# Mutational analysis of a minibinder against phosphoglycerate mutase

The target is bacterial 2,3-bisphosphoglycerate-dependent phosphoglycerate mutase.

Target sequence: MKTLLIVRHAKSSWEYPVDDKDRPLKLRGIKDAHLVANYISDKIDTPDIIFSSIANRALHTCAIFTRCLEYPFNKISIKENMYDFGGSGLLATIKSCDDEVDTLMVFGHNHAITAVVNTYGSQYFDNVPTSGAVVIQFDTDSWHDINEGKTILNVFPKDLK

Starting binder sequence: MSLNELFEKAINSEGEEREKNLKKLEKKIKELVEEGKEEEIKKLFKKENLVASSSEGFLILFGPPEDGKNYIILLVEKIDGKIFVDFGKIEKE

This is the structural model for those sequences.
Amino acid sequence: MKTLLIVRHAKSSWEYPVDDKDRPLKLRGIKDAHLVANYISDKIDTPDIIFSSIANRALHTCAIFTRCLEYPFNKISIKENMYDFGGSGLLATIKSCDDEVDTLMVFGHNHAITAVVNTYGSQYFDNVPTSGAVVIQFDTDSWHDINEGKTILNVFPKDLK
Amino acid sequence: MSLNELFEKAINSEGEEREKNLKKLEKKIKELVEEGKEEEIKKLFKKENLVASSSEGFLILFGPPEDGKNYIILLVEKIDGKIFVDFGKIEKE
């Protein structure tokens, strides 16, 4: 059994003249990330490893969740292919995960996130919102062999307000 | 010791010495945040258009250092008037 926790980064700002990778979170984004992270922290098993895009907005969201889970930051791994908006890089990164990992948490971008959860989960979403978390279980012993999984939980900021 | 000197020592040391230097870096960063001097922390990246807002929190990624693979992540958040600082070394692949 493999468990994937997949999270879209929190709401980010366009107010600053910075490169895309450096765009910071908005205040609302920080608050929403804490809301979702606190809710999900007692609903899931502790991840064995965490993958994140290098983008500031993804890493910041990741750090919030990691702290709320009381998980060491040294379990975070930046994955080059997670800076992906289409889905192929995100999927390749998930499938490359070591098979000793049973629970993987990833922080990435839309529409890669929405595409992967709709293709590999059992529930369809028009859109996974910022700070949205989706949990999918796969009946396999290998990340490379993941196929149709079962969506067992989704936690969106709108549903917690 | 200056923030830049503490950062350079932290990223260029190993083992027990690195741990000591990271603790000193954390202490300096916390002091600067408490004094409202977040702009000094942002200047460490040599980027003029800074990575984060300081209103409720920010994340800074230090690196890559000379090894090209390891980053230092720093999370600073203000929660209920208290300043929380957390940091760690993370690996890029």

All structures and binding outcomes described here are computational predictions, not measurements.

## 1. Ile79→Arg

Compared with the starting design, the Ile79→Arg mutant is predicted to be the stronger binder. Ile79, on the binder's third strand, only grazes target Arg67, whereas the longer arginine rests against target His34. Binder Asp86 also gains a salt bridge to target Arg67, although some packing is lost elsewhere, so the benefit may be partly indirect. This mutant becomes the parent.

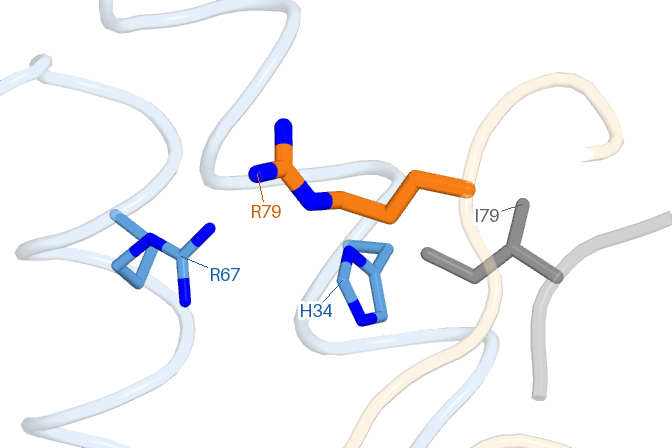
Ile79→Arg beside target His34 and Arg67, with the old side chain in gray, the new one in orange and target residues in blue. Dashes in these pictures mark polar contacts in a single prediction; only those that persist from model to model count as bonds in the text.

## 2. Leu61→Phe and Arg79→Ile

Relative to the parent, Leu61→Phe with Arg79→Ile leaves the modelled association about the same. Leu61, on the second strand, contacts target Ile54, Leu59 and Ile78, while phenylalanine finds no lasting partner. The restored Ile79 touches target His34, and binder Tyr71 gains packing against target Ile54 and Ile78, perhaps offsetting the loss. The parent is retained.

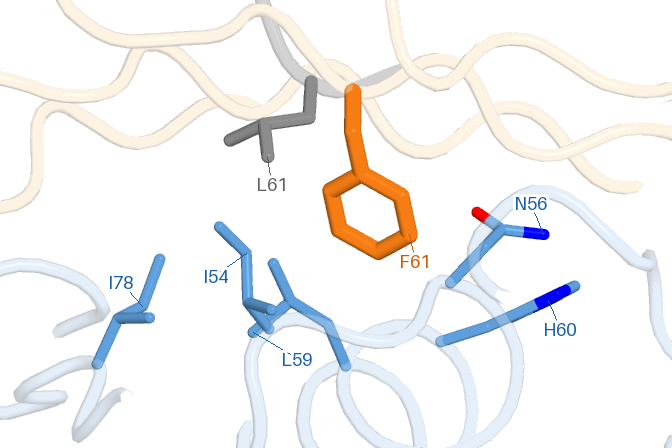
Leu61→Phe with target Ile54, Asn56, Leu59, His60 and Ile78.

## 3. Phe84→Trp and Lys92→Met

Combining Phe84→Trp and Lys92→Met gives roughly equal predicted affinity. On the fourth strand, Phe84 has no persistent target contact, and tryptophan merely brushes target Arg67. Loop residue 92 trades a salt bridge with target Glu80 for nonpolar contact with target Ile54, possibly an even exchange. Neither mutation is kept.

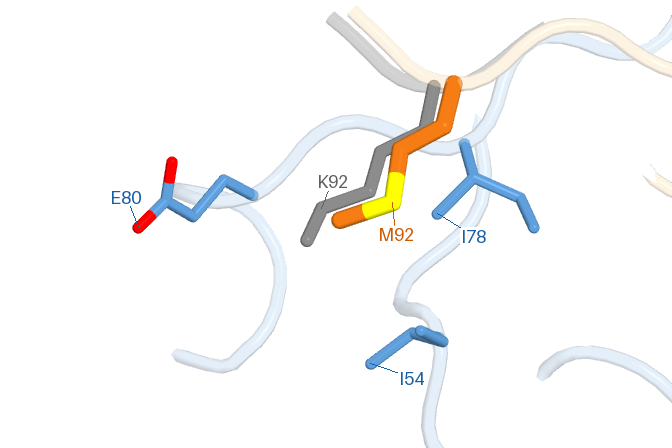
Lys92→Met with target Ile54, Ile78 and Glu80.

## 4. Glu77→Gln

The computed affinity of the Glu77→Gln mutant comes out far behind the parent's. Glu77, on the third strand, hydrogen-bonds to target His34, and the mutant cannot be placed reliably on the target. Glutamine is similar in size and can still form hydrogen bonds, which suggests that the negative charge matters at this histidine- and arginine-bearing surface. Glu77 stays.

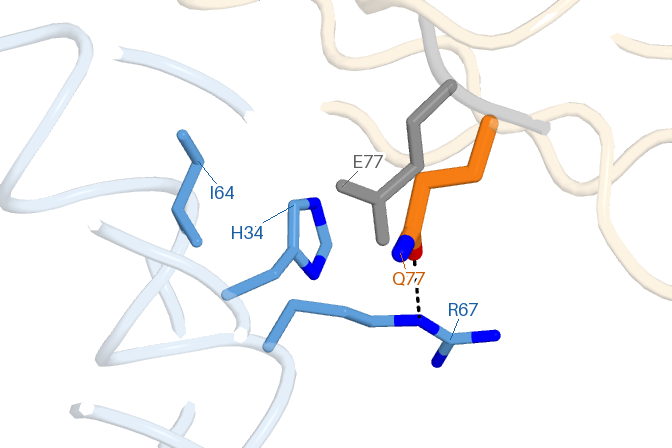
Glu77→Gln with target His34, Ile64 and Arg67.

## 5. Leu61→Phe and Glu91→Lys

The mutant carrying Leu61→Phe and Glu91→Lys is expected to associate about as readily as the parent. Phe61 keeps contact with target Leu59 but loses target Ile54 and Ile78. On the fourth strand, Lys91 preserves the backbone pairing with target Ile78 and extends it to target Ile76. Such main-chain bonds need no particular side-chain charge and may compensate for the lost packing. The parent is unchanged.

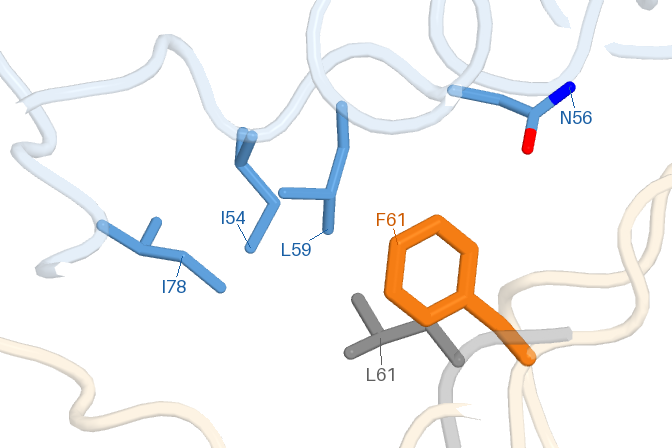
Leu61→Phe with target Ile54, Asn56, Leu59 and Ile78.

## 6. Leu59→Val and Lys92→Tyr

Together, Leu59→Val and Lys92→Tyr weaken predicted affinity. On the binder's second strand, the shorter valine retains the backbone hydrogen bond to target Asn56 and contact with target His60, but no longer reaches the target's own Leu59. Tyr92 gives up the salt bridge to target Glu80 and lies against target Ile54 and Ile78. Met92 makes the same exchange in mutant 3, which casts suspicion on the valine, although neither mutation is isolated. Both are dropped.

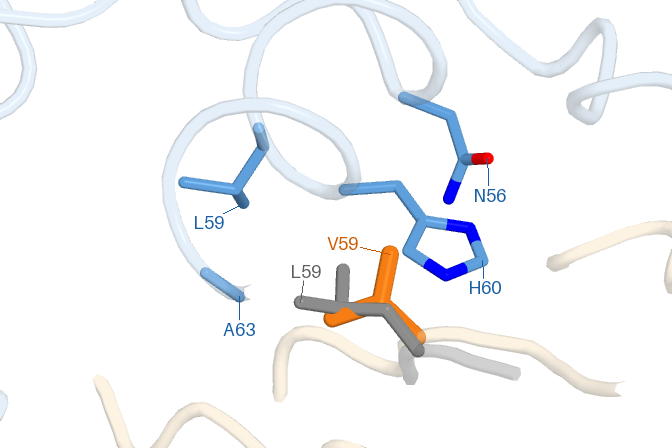
Binder Leu59→Val with target Asn56, Leu59, His60 and Ala63.

## 7. Ser53→Ala and Glu56→Asp

Against the parent, the mutant with Ser53→Ala and Glu56→Asp is predicted to be the weaker binder. Ser53, on the first strand, lightly touches target Leu25 and Ile30, and alanine holds neither. Loop residue 56 contacts target Leu27 in both forms. Binder Leu61 also loses target Ile54 and Ile78, so trimming these side chains may disturb how the sheet sits. Their separate effects are unresolved, and neither is carried forward.

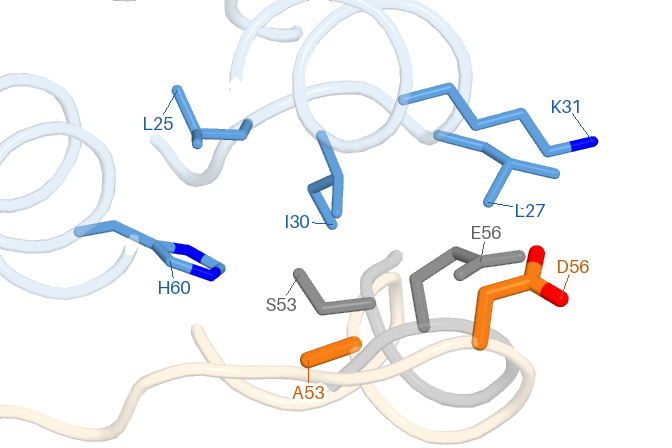
Glu56→Asp and Ser53→Ala with target Leu25, Leu27, Ile30, Lys31 and His60.

## 8. Leu61→Phe

On its own, Leu61→Phe weakens the modelled association relative to the parent. Leucine sits against target Ile54, Leu59 and Ile78, whereas the mutant has no dependable bound arrangement. A rigid ring may fit this aliphatic patch less well, consistent with its reduced contacts in mutants 2 and 5. The contacts do not fully explain why those pairs escape the penalty. Leu61 is retained.

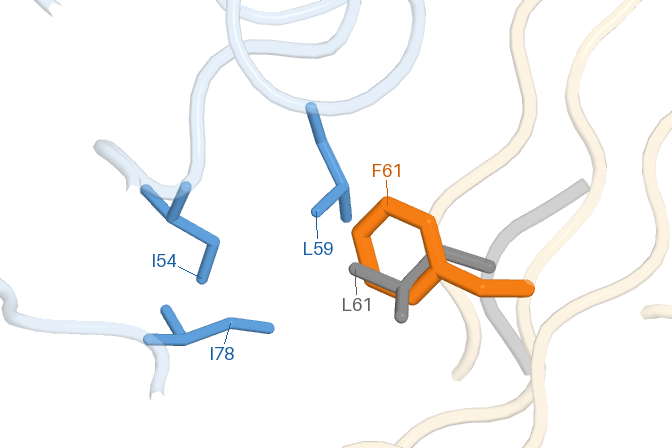
Leu61→Phe with target Ile54, Leu59 and Ile78.

## 9. Ile90→Met

Ile90→Met gives a loss in predicted affinity. Both side chains at this fourth-strand position lie against target Leu59, Ile76 and Ile78, so the contacts do not account for the difference. One possibility is that flexible methionine costs more to immobilize than branched isoleucine. The parent keeps Ile90.

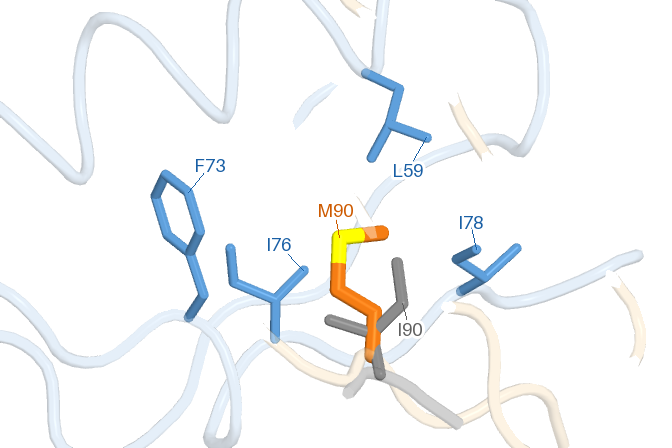
Ile90→Met with target Leu59, Phe73, Ile76 and Ile78.

## 10. Phe62→Lys and Asp86→Trp

With Phe62→Lys and Asp86→Trp, computed affinity comes out far ahead of the parent's. Residue 62, on the second strand, makes no sustained target contact in either form. On the fourth strand, Trp86 gives up the aspartate's salt bridge to target Arg67 but still lies against that residue and target Phe73. It adds packing against target Ala63 and Ile64 and a hydrogen bond to the Ala63 backbone. The indole's broad face and NH donor plausibly suit this helical surface, though the pair alone cannot assign credit.

The binder also shifts. Its Val51 meets target Asp22 and its Ser54 meets target Tyr16 and Pro24, while its Leu59 loses the backbone bond to target Asn56. Both mutations join Arg79 in the new parent.

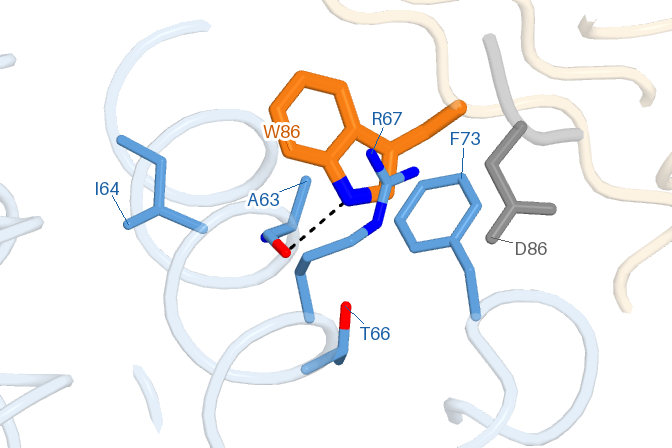
Asp86→Trp with target Ala63, Ile64, Thr66, Arg67 and Phe73.

## 11. Trp86→Asp

The Trp86→Asp mutant is expected to associate far less readily than the parent. The salt bridge to target Arg67 returns, but the contacts with target Ala63 and Ile64 disappear, and the binder moves, withdrawing its Ser54 from target Tyr16 and Pro24. Because Lys62 remains, this reversal isolates tryptophan and points to it as the main source of the preceding gain. Trp86 is kept.

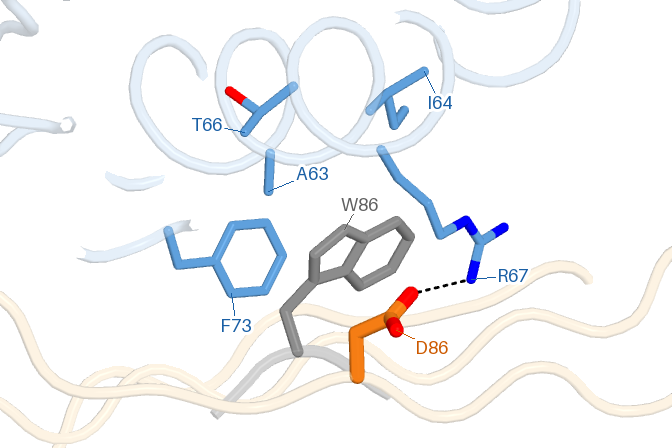
Trp86→Asp with target Ala63, Ile64, Thr66, Arg67 and Phe73.

## 12. Glu77→Leu and Val85→Asn

Glu77→Leu with Val85→Asn sharply lowers predicted affinity, and no trustworthy complex emerges. In the parent, Glu77 hydrogen-bonds to target His34 and His60, and fourth-strand Val85 forms a backbone hydrogen bond to target Arg67. Leucine cannot replace the carboxylate's bonds, a likely cause given mutant 4, although asparagine may also destabilize the strand. Neither mutation is adopted.

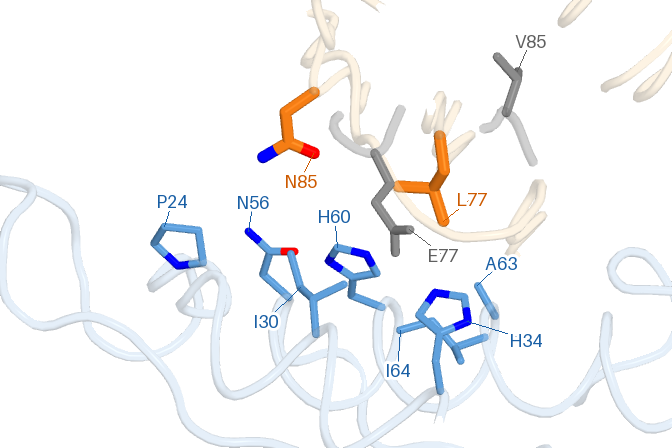
Glu77→Leu and Val85→Asn, overlaid on the parent's pose, with target residues including Ile30, His34, His60 and Ile64.

## 13. Tyr71→Phe and Trp86→Tyr

Versus the parent, the mutant with Tyr71→Phe and Trp86→Tyr is predicted to bind far more weakly. The binder repositions, and its third-strand Phe71 keeps target Ile78 but loses target Ile54. Tyr86 contacts target Arg67 and Phe73 yet, like aspartate, misses target Ala63 and Ile64. This suggests that an aromatic ring alone is insufficient, though Phe71 may share the cost. The parent stands.

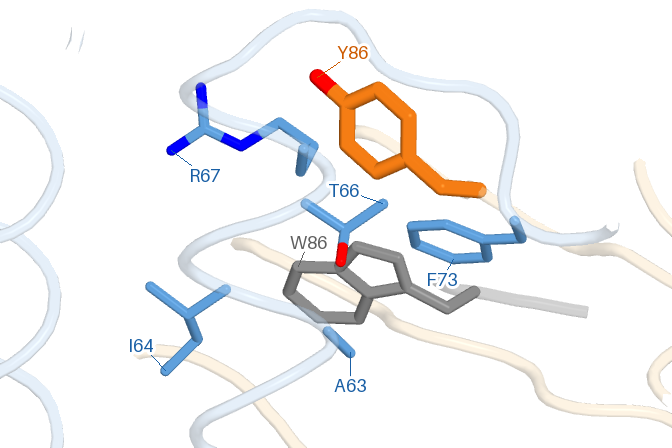
Trp86→Tyr with target Ala63, Ile64, Thr66, Arg67 and Phe73.

## 14. Leu75→Gly

Relative to the parent, Leu75→Gly greatly weakens the modelled association. Leu75, on the third strand, rests against target His60, and the mutant's position on the target is uncertain. Glycine removes the nonpolar side chain and loosens the backbone, so both the interface and the sheet may suffer. Leu75 stays.

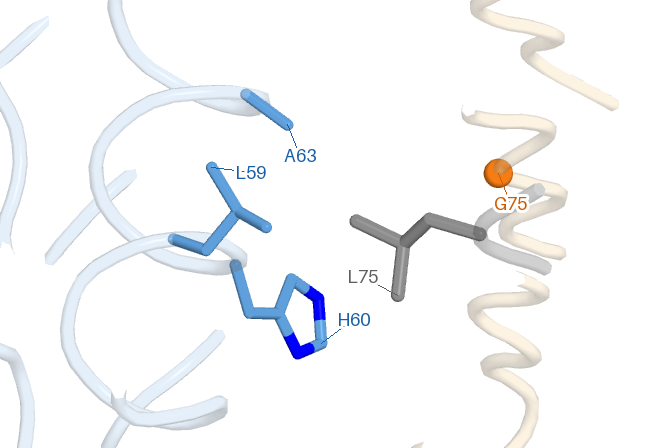
Leu75→Gly with target Leu59, His60 and Ala63.

## 15. Asp80→Tyr and Ile90→Asn

Pairing Asp80→Tyr with Ile90→Asn gives a large loss in predicted affinity. The binder shifts, and its loop residue 80 exchanges a salt bridge with target Lys31 for packing against target Arg67. Ile90 contacts target Phe73, Asn74, Ile76 and Ile78, whereas asparagine maintains no contact. A polar amide probably suits this largely hydrophobic patch poorly, but the lost salt bridge may also contribute. Both mutations are discarded.

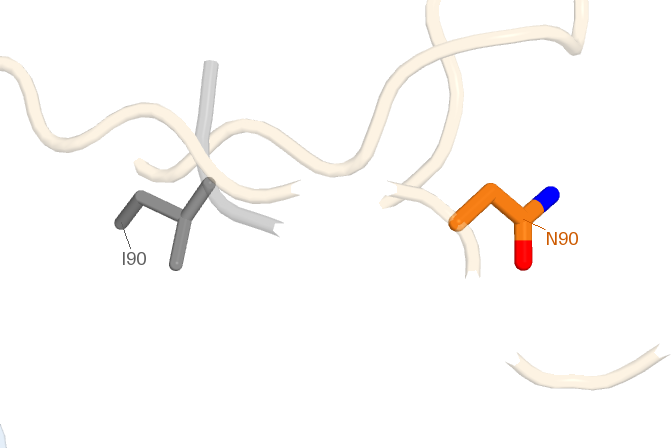
Ile90→Asn, with the parent binder overlaid on the mutant's pose.

## Final design and target preferences

The best design is mutant 10, which carries Phe62→Lys, Ile79→Arg and Asp86→Trp. It is predicted to bind far better than the starting design, and its interface is modelled with confidence.

Final binder sequence: MSLNELFEKAINSEGEEREKNLKKLEKKIKELVEEGKEEEIKKLFKKENLVASSSEGFLILKGPPEDGKNYIILLVEKRDGKIFVWFGKIEKE

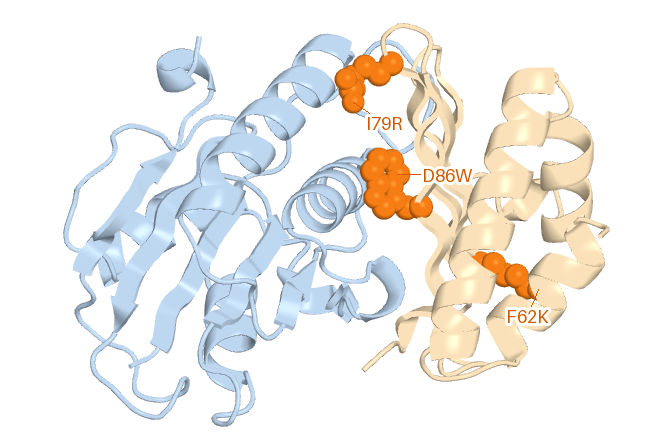
The final complex, with the target in pale blue, the binder in pale orange and side chains that differ from the start as orange spheres.

The predictions favor a binder sheet that presents nonpolar side chains alongside a few well-placed charges. The clearest preferences are tryptophan at position 86, covering target Ala63, Ile64, Arg67 and Phe73, and glutamate at 77, bonding to target His34 and His60. Branched aliphatic residues are favored around them: Leu75 against target His60, Leu61 against target Ile54, and Ile90 against the patch containing target Ile76 and Ile78. Arginine at 79 helps beside target His34, while support for binder Leu59 and Asp80 rests only on paired mutations.

The predictions disfavor neutralizing binder position 77, or placing aspartate at 86, glycine at 75, methionine at 90 or, on its own, phenylalanine at 61. Tyrosine at 86 and asparagine at 90 also appear unsuitable, although each is tested only in a pair. Near target Arg67, broad packing with a hydrogen bond to the target backbone is favored over a salt bridge.